The site on this target, an antitoxin from Actinomycetes, poses a mixed chemical problem. A helical stretch sets greasy side chains among positively charged ones, while a neighboring glycine-rich loop offers much exposed backbone and few side chains to grip. The binder is a nanobody.

Target sequence: MSRVRIDRQAAKKLGRGMGDRLSAIIDAIAASHGDKSVDEIEAELDRQMAVAGVTGGSWRGTAEAIAAGETVDLRAP

Starting nanobody sequence: EVQLLESGGGLVQPGGSLRLSCAASGRVDEISIMAWFRQAPGKERELVSEIDTDGNTKYADSVKGRFTISRDNSKNTLYLQMNSLKPEDTAVYYCNAAIKYGDLYIHYWGQGTLVTVSS

Structure prediction before any mutation:
């Protein structure tokens, strides 16, 4: 079950394909690195997101949510 | 989502010219930057030129004065005019578009078009 929630406006701006890719990356890292430190989770997020063509910003909040076992929300800016 | 389709590549003699095109479709109103990259055999992909929504341009030193980037907003098409071509310009040329999403940039790529500069 996905730990990612994408609001309706964010889904429209990202498009279904990119939204699904981001959710899949986050879910995979939550599964593989959920017991790791926030620093380790963030580093893996940075790495995999760059491969997917997403640059800039910060994945720290997402890493914190993953470490805490919380839902990750992707909201429109 | 943004879809990008390059065209205009081919075989040309040194000193010749080519014009590359990249047609953008999908959510084109969200594009903040468009760019051309190239990848020569055995080398890493490198930035050739980019243009922002205000028309500000950047060029790699190796192409300054020879290449001109432009865009036609009415057709959502990016161009690269390549003059005085050299064998060193031989590469697959890729179109790239970036959408700003908050403080993130989301990049979309075309499939590439091959440019060969050879006698």
């Amino acid at each position: 079950m996905s730990r990612v929630r994408i609001d309706r406006q964010a889904a429209k701006k990202l498009g279904r394909g990119m939204g699904d890719r981001l959710s899949a990356i986050i879910d995979a890292i939550a599964a593989s690195h959920g017991d790791k430190s926030v620093d380790e989770i963030e580093a893996e997020l940075d790495r995999q997101m760059a491969v997917a063509g997403v640059t800039g910003g910060s994945w720290r909040g997402t890493a914190e949510a993953i470490a805490a076992g919380e839902t990750v929300d992707l909201r429109a800016p | 989502e943004v879809q990008l389709l390059e065209s205009g590549g081919g075989l040309v003699q040194p000193g010749g010219s080519l014009r590359l095109s990249c047609a953008a479709s999908g959510r084109v109103d969200e594009i903040s930057i468009m760019a051309w990259f190239r990848q020569a055999p055995g080398k890493e992909r490198e930035l050739v030129s980019e243009i922002d929504t205000d028309g500000n341009t950047k060029y790699a030193d190796s192409v300054k004065g020879r290449f001109t980037i432009s865009r036609d907003n009415s057709k959502n098409t990016l161009y690269l005019q390549m003059n005085s071509l050299k064998p060193e310009d031989t590469a697959v040329y890729y179109c790239n578009a970036a959408i700003k999403y908050g403080d993130l940039y989301i990049h979309y790529w075309g499939q590439g078009t091959l440019v060969t500069v050879s006698s």

Every structure and outcome described here is computed, and none is measured. Numbering runs sequentially along each chain and follows no antibody scheme. Mutations are always in the binder, and each round is built on and compared with the incumbent, the best design so far.

At the start, the binder's CDR3 loop lies along the target's G53 to G57, pairing backbone to backbone through D103, Y105 and H107. The side chains of Y101, L104, I106 and Y108 supply packing.

Round 1 changes L to P at position 104 and I to M at position 106. L104 rests on target V54, G57 and W59, and I106 on target M18. Computed binding falls sharply. No reliable pose emerges, perhaps because proline distorts the segment that pairs with the target's backbone.

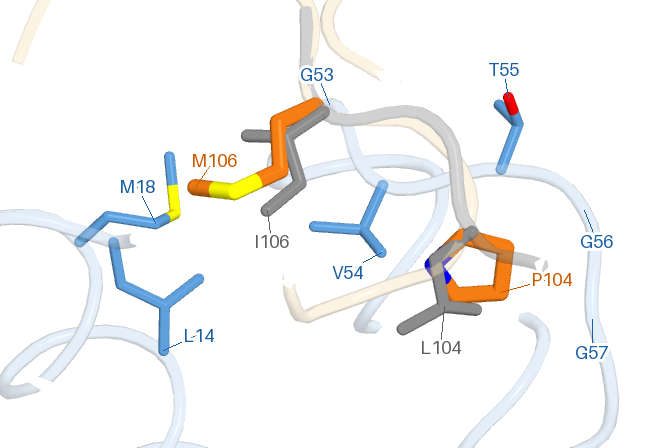
L104P and I106M, laid onto the earlier pose near target M18 and G53 to G57, with old side chains gray, new ones orange and target residues blue. Here and below, any dashes link polar atoms that lie close in one sampled model; some don't hold up in repeat predictions, and the text doesn't count them.

Round 2 tries L to Y at position 104, against the same patch, and Y to L at position 105, whose backbone bonds to target T55. The modelled interaction is about as strong as before, and the incumbent stays. Y104 adds packing and a hydrogen bond at target S58. L105 keeps the backbone bond, which needs no particular side chain.

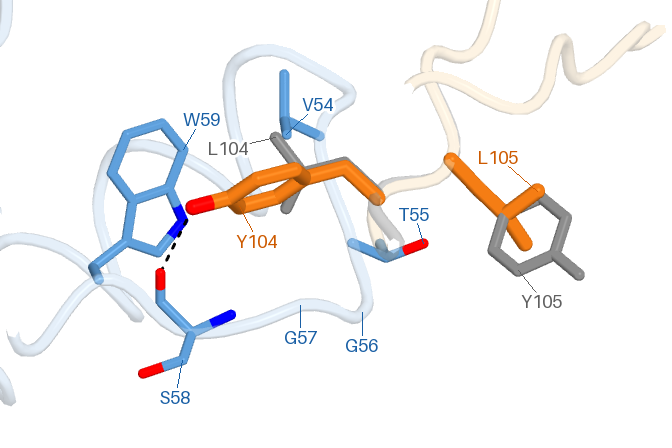
L104Y and Y105L beside target V54 to W59.

Round 3 combines Y to E at position 101 with I to L at position 106, the M18 contact. Y101 packs against target K13, L14 and P77 and hydrogen-bonds to the backbone of R75. Computed binding goes down steeply. The complex has no dependable pose; a carboxylate probably suits this largely nonpolar surface poorly.

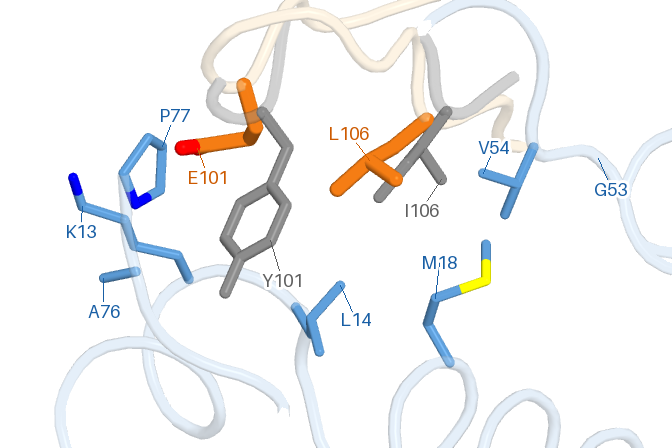
Y101E and I106L near target K13, L14, M18 and P77.

Round 4 makes G to K at position 102 and D to L at position 103. G102 only grazes target P77, and D103 pairs with the backbone of target G57. The modelled interaction gets much weaker, leaving no trustworthy pose. Glycine may permit a turn in CDR3 that other residues resist.

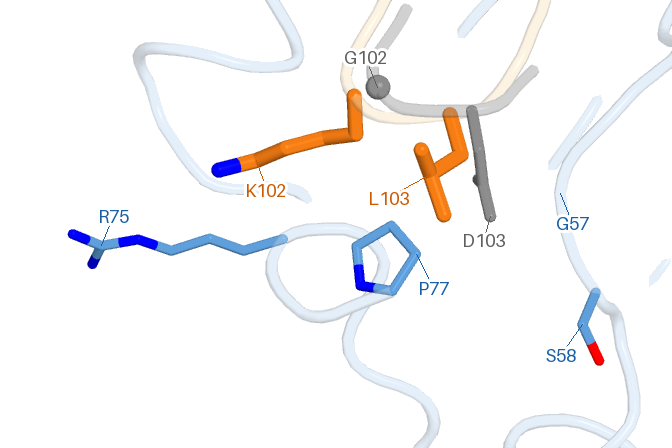
G102K and D103L near target G57, S58, R75 and P77.

Round 5 pairs Y to V at position 101, on the K13 and L14 surface, with Y to L at position 105, opposite target T55. Computed binding holds roughly level, so neither is kept. V101 packs on target A10, K13 and L14 without reaching R75 or P77, and L105 retains its backbone bond. The tyrosine's hydrogen bond to R75 appears dispensable.

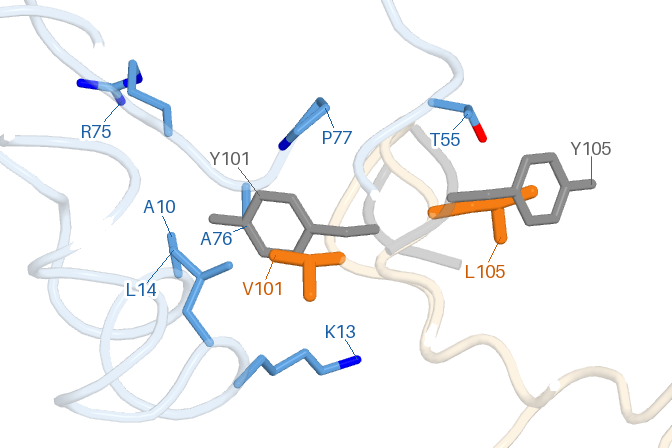
Y101V and Y105L with target A10, K13, L14 and T55.

Round 6 introduces G to A at position 102, near target P77, and L to G at position 104, which covers target V54 and W59. A large drop in computed binding follows, with no credible pose. Lost leucine packing, a strained turn or both could be responsible.

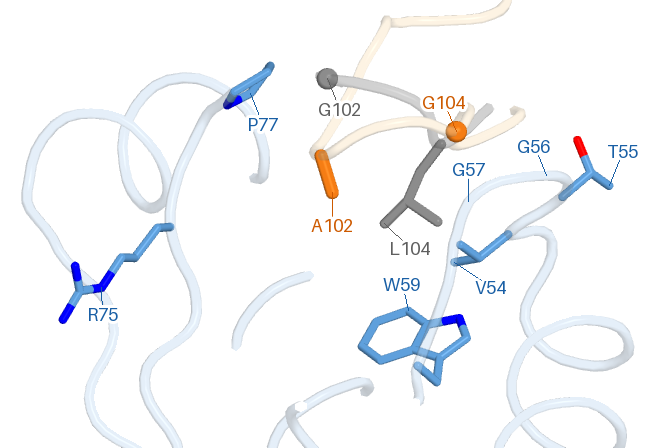
G102A and L104G near target V54, W59 and P77.

Round 7 changes Y to F at position 101, removing the hydroxyl that can bond to target R75, and H to N at position 107. H107 sits on target G53, pairs with its backbone and hydrogen-bonds to T55. The modelled interaction gets stronger, and this design becomes the incumbent. F101 spreads across target A10, K13, L14, A76 and P77. N107 keeps the histidine's contacts and adds a hydrogen bond to the G53 backbone, while binder R27 gains one to the backbone of target K12. Either mutation could account for the gain.

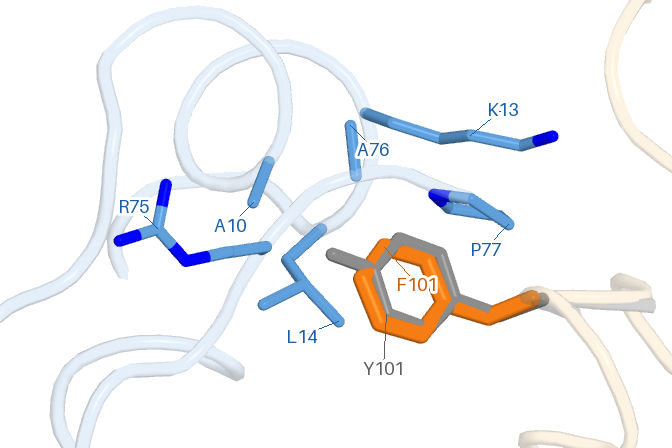
Y101F among target A10, K13, L14, A76 and P77.

Round 8 makes L to N at position 104, on target V54, G57 and W59, and Y to Q at position 105, opposite T55. Computed binding goes down. N104 keeps those neighbors and bonds to the G57 backbone, and Q105 keeps its pairing, but binder F101 slips off target K13 and P77. An amide may be a poor substitute for leucine on this patch.

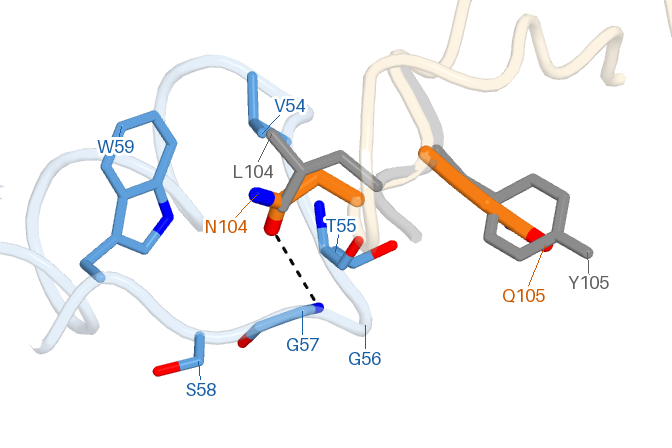
L104N and Y105Q along target V54 to W59.

Round 9 tests D to K at position 103, the partner of target G57, and Y to G at position 108, which packs on target M18. The result is a weaker modelled interaction. K103 preserves the backbone bond, but G108 makes no lasting contact, so uncovering the methionine is a plausible cost.

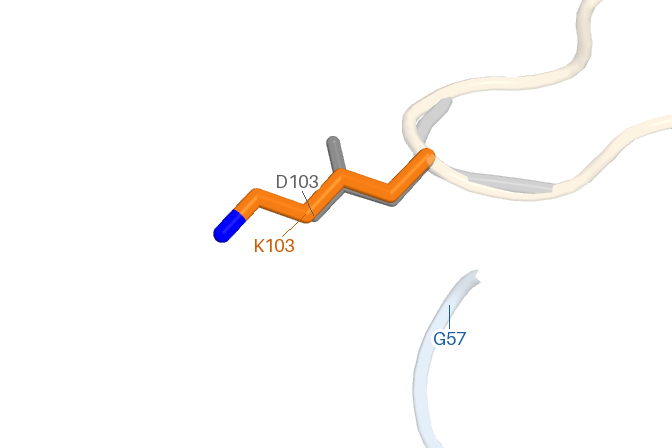
D103K beside target G57.

Round 10 brings R to S at position 27, in CDR1, and N to F at position 107. R27 packs on target K12 and bonds to its backbone; N107 hydrogen-bonds to target G53 and T55. Computed binding declines. S27 merely brushes target K13, and F107 packs on G53 and T55 but keeps only the backbone pairing. New contacts from binder E1 and Y108 apparently fail to offset the lost hydrogen bonds.

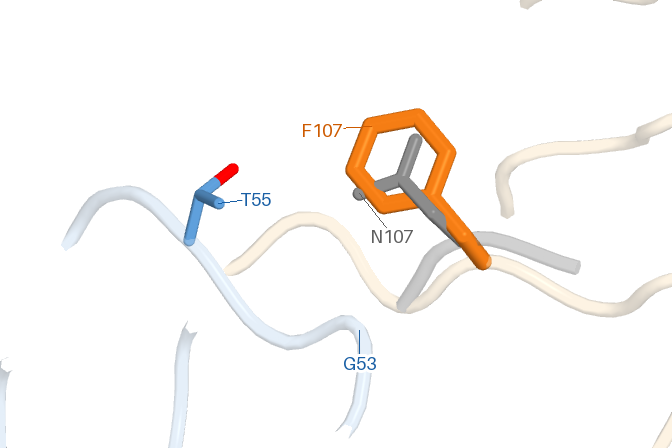
N107F beside target G53 and T55.

Round 11 changes F to W at position 101, which spans target A10 to P77, and N to L at position 107, beside G53 and T55. The modelled interaction weakens greatly. W101 trades target A10 for L74, and L107 cannot make side-chain hydrogen bonds. An oversized ring, the missing amide or both may be to blame.

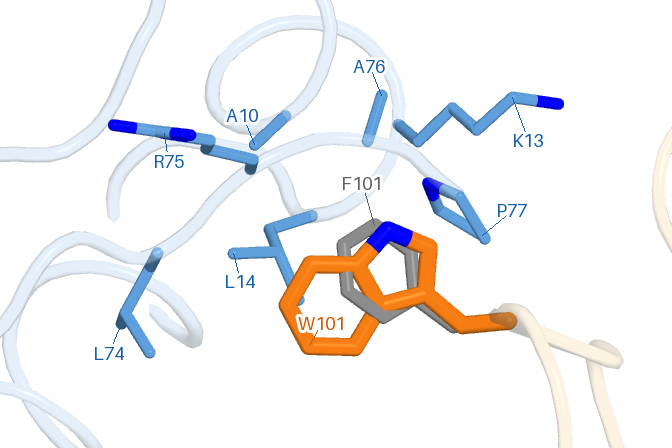
F101W with target A10, K13, L14, L74 and P77.

Round 12 combines R to Y at position 27, the K12 contact, with Y to R at position 108, the M18 contact. Computed binding drops a long way. Y27 packs on target K12 and K13 without the hydrogen bond, R108 hardly reaches L14 and M18, and binder N107 loses its bond to T55. Arginine probably covers methionine less well than an aromatic ring does.

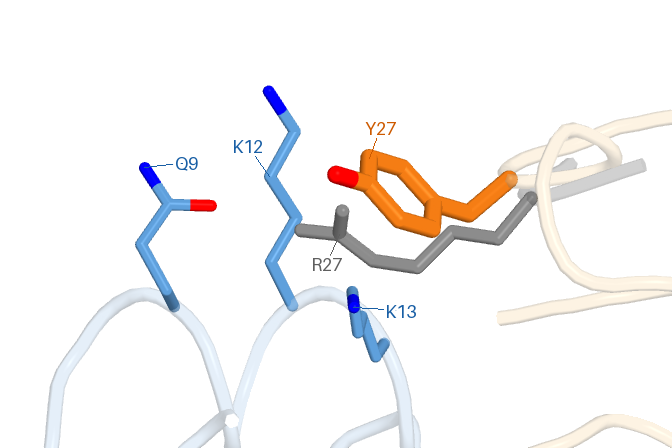
R27Y near target Q9, K12 and K13, with the old binder laid onto the new pose.

Round 13 makes E to I at position 30, which forms a salt bridge with target K13, and N to Q at position 107, bonded to G53 and T55. The modelled interaction becomes far weaker. I30 still packs on K13 but cannot pair with its charge. Q107 loses the side-chain hydrogen bonds, suggesting that an amide here must also have the right length.

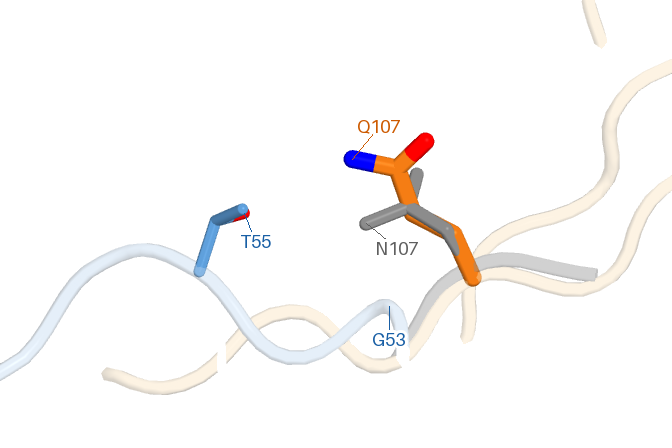
N107Q beside target G53 and T55.

Round 14 tries F to D at position 101, on the surface around target L14, and I to W at position 106, against L14 and M18. Computed binding plunges, and no convincing pose remains. As in round 3, an acid at 101 is suspect, though tryptophan may also crowd the helix.

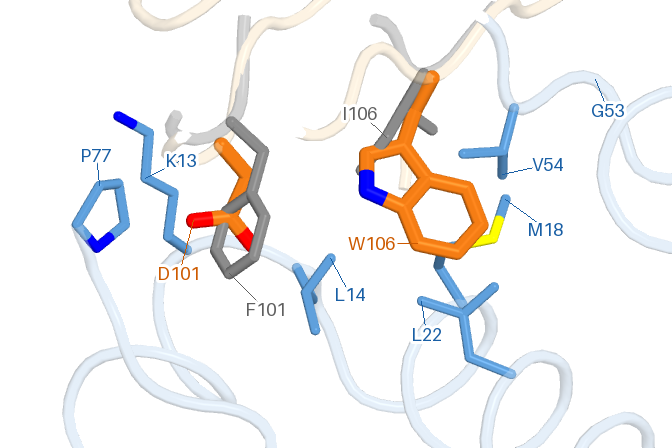
F101D and I106W, laid onto the earlier pose near target K13, L14, M18 and P77.

Round 15 applies F to Y at position 101, which touches target A10 and P77 among others, and L to I at position 104, on V54, G57 and W59. The modelled interaction gets much weaker. Y101 keeps its neighbors and regains the R75 bond, I104 adds target G56, and binder E30 stops packing on K13. These contacts do not explain so large a loss.

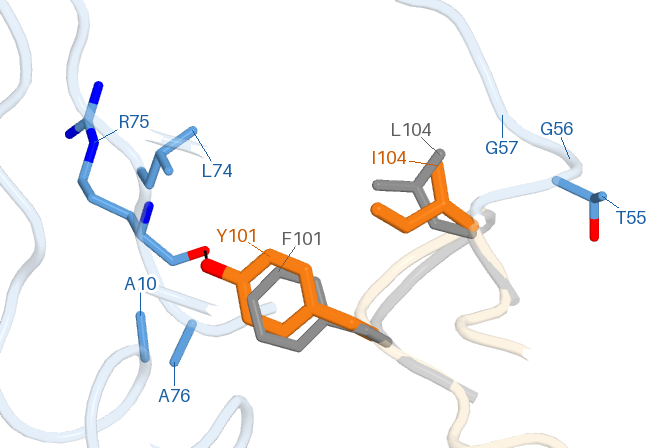
F101Y and L104I near target A10, G56, G57 and R75.

Round 16 changes L to F at position 104, on that same loop patch, and I to L at position 106, on target L14 and M18. Computed binding goes up, and both mutations pass into the incumbent. F104 lies across target V54 and G56 to W59, while L106 reaches V54 as well as L14 and M18. Broader nonpolar coverage is the likely reason, although the credit cannot be divided. Binder E30 no longer packs on K13.

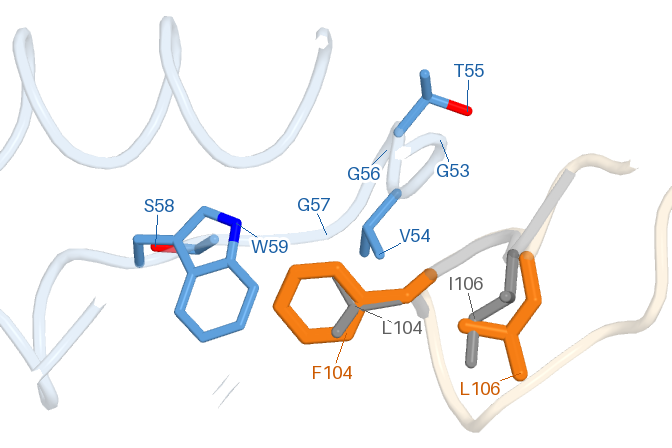
L104F and I106L along target G53 to W59.

Round 17 makes G to V at position 102, lightly touching target P77, and F to T at position 104, spread over the loop. The modelled interaction is far weaker. V102 only skims target R75 and P77, T104 gives up S58 and W59, and binder F101 leaves P77. Both the smaller side chain at 104 and a stiffer turn could contribute.

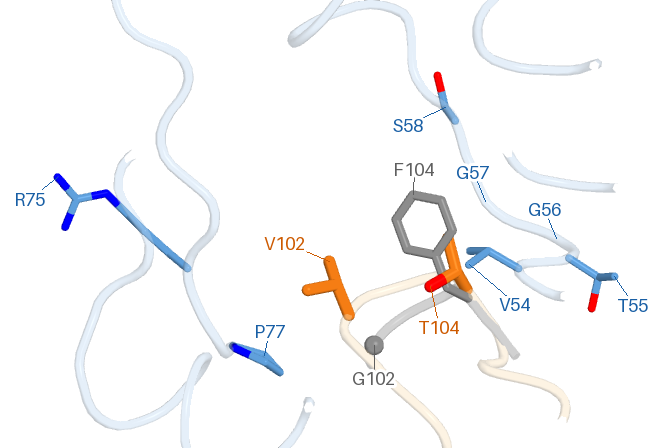
G102V and F104T near target V54 to S58, R75 and P77.

Round 18 introduces E to Y at position 30 and S to D at position 32, neither of which has a persistent target contact in the incumbent. Computed binding rises, and both are kept. D32 forms a salt bridge with target K13, whereas Y30 only brushes K12 and K13. Binder R27 gains packing on target G15, and I99 on K13. The charge pair is the likeliest contributor, though it is not tested alone.

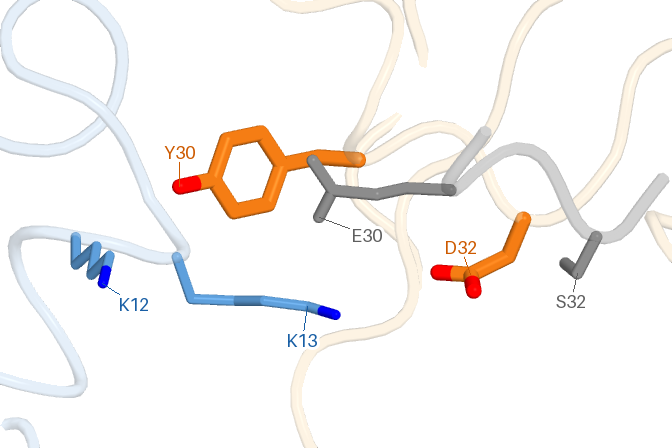
E30Y and S32D beside target K12 and K13.

The round 18 design is the best overall, with a confidently modelled interface and far stronger predicted binding than the start. Its new residues are Y30, D32, F101, F104, L106 and N107.

Final nanobody sequence: EVQLLESGGGLVQPGGSLRLSCAASGRVDYIDIMAWFRQAPGKERELVSEIDTDGNTKYADSVKGRFTISRDNSKNTLYLQMNSLKPEDTAVYYCNAAIKFGDFYLNYWGQGTLVTVSS

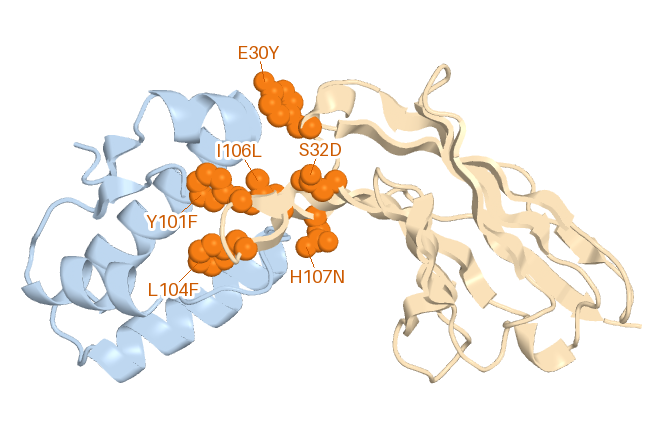
The whole final complex, target pale blue and binder pale orange, with side chains that differ from the start as orange spheres.

The predictions favor a CDR3 that pairs its backbone with target G57, T55 and G53 through positions 103, 105 and 107, flanked by nonpolar side chains. These are phenylalanine at 101 for target A10, K13, L14 and P77, phenylalanine at 104 for the loop around W59, leucine at 106 for L14, M18 and V54, and tyrosine at 108 for M18. Position 105 tolerates leucine, while 107 does best with a short hydrogen-bonding amide. In CDR1, the models favor arginine at 27 for the target's K12 and K13 backbone, and aspartate at 32 for the charge of K13.

Because mutations come in pairs, individual assignments remain inferences. Even so, the predictions argue against acids at 101, replacing G102, proline or small polar residues at 104, nonpolar or longer side chains at 107, and losing the ring at 108.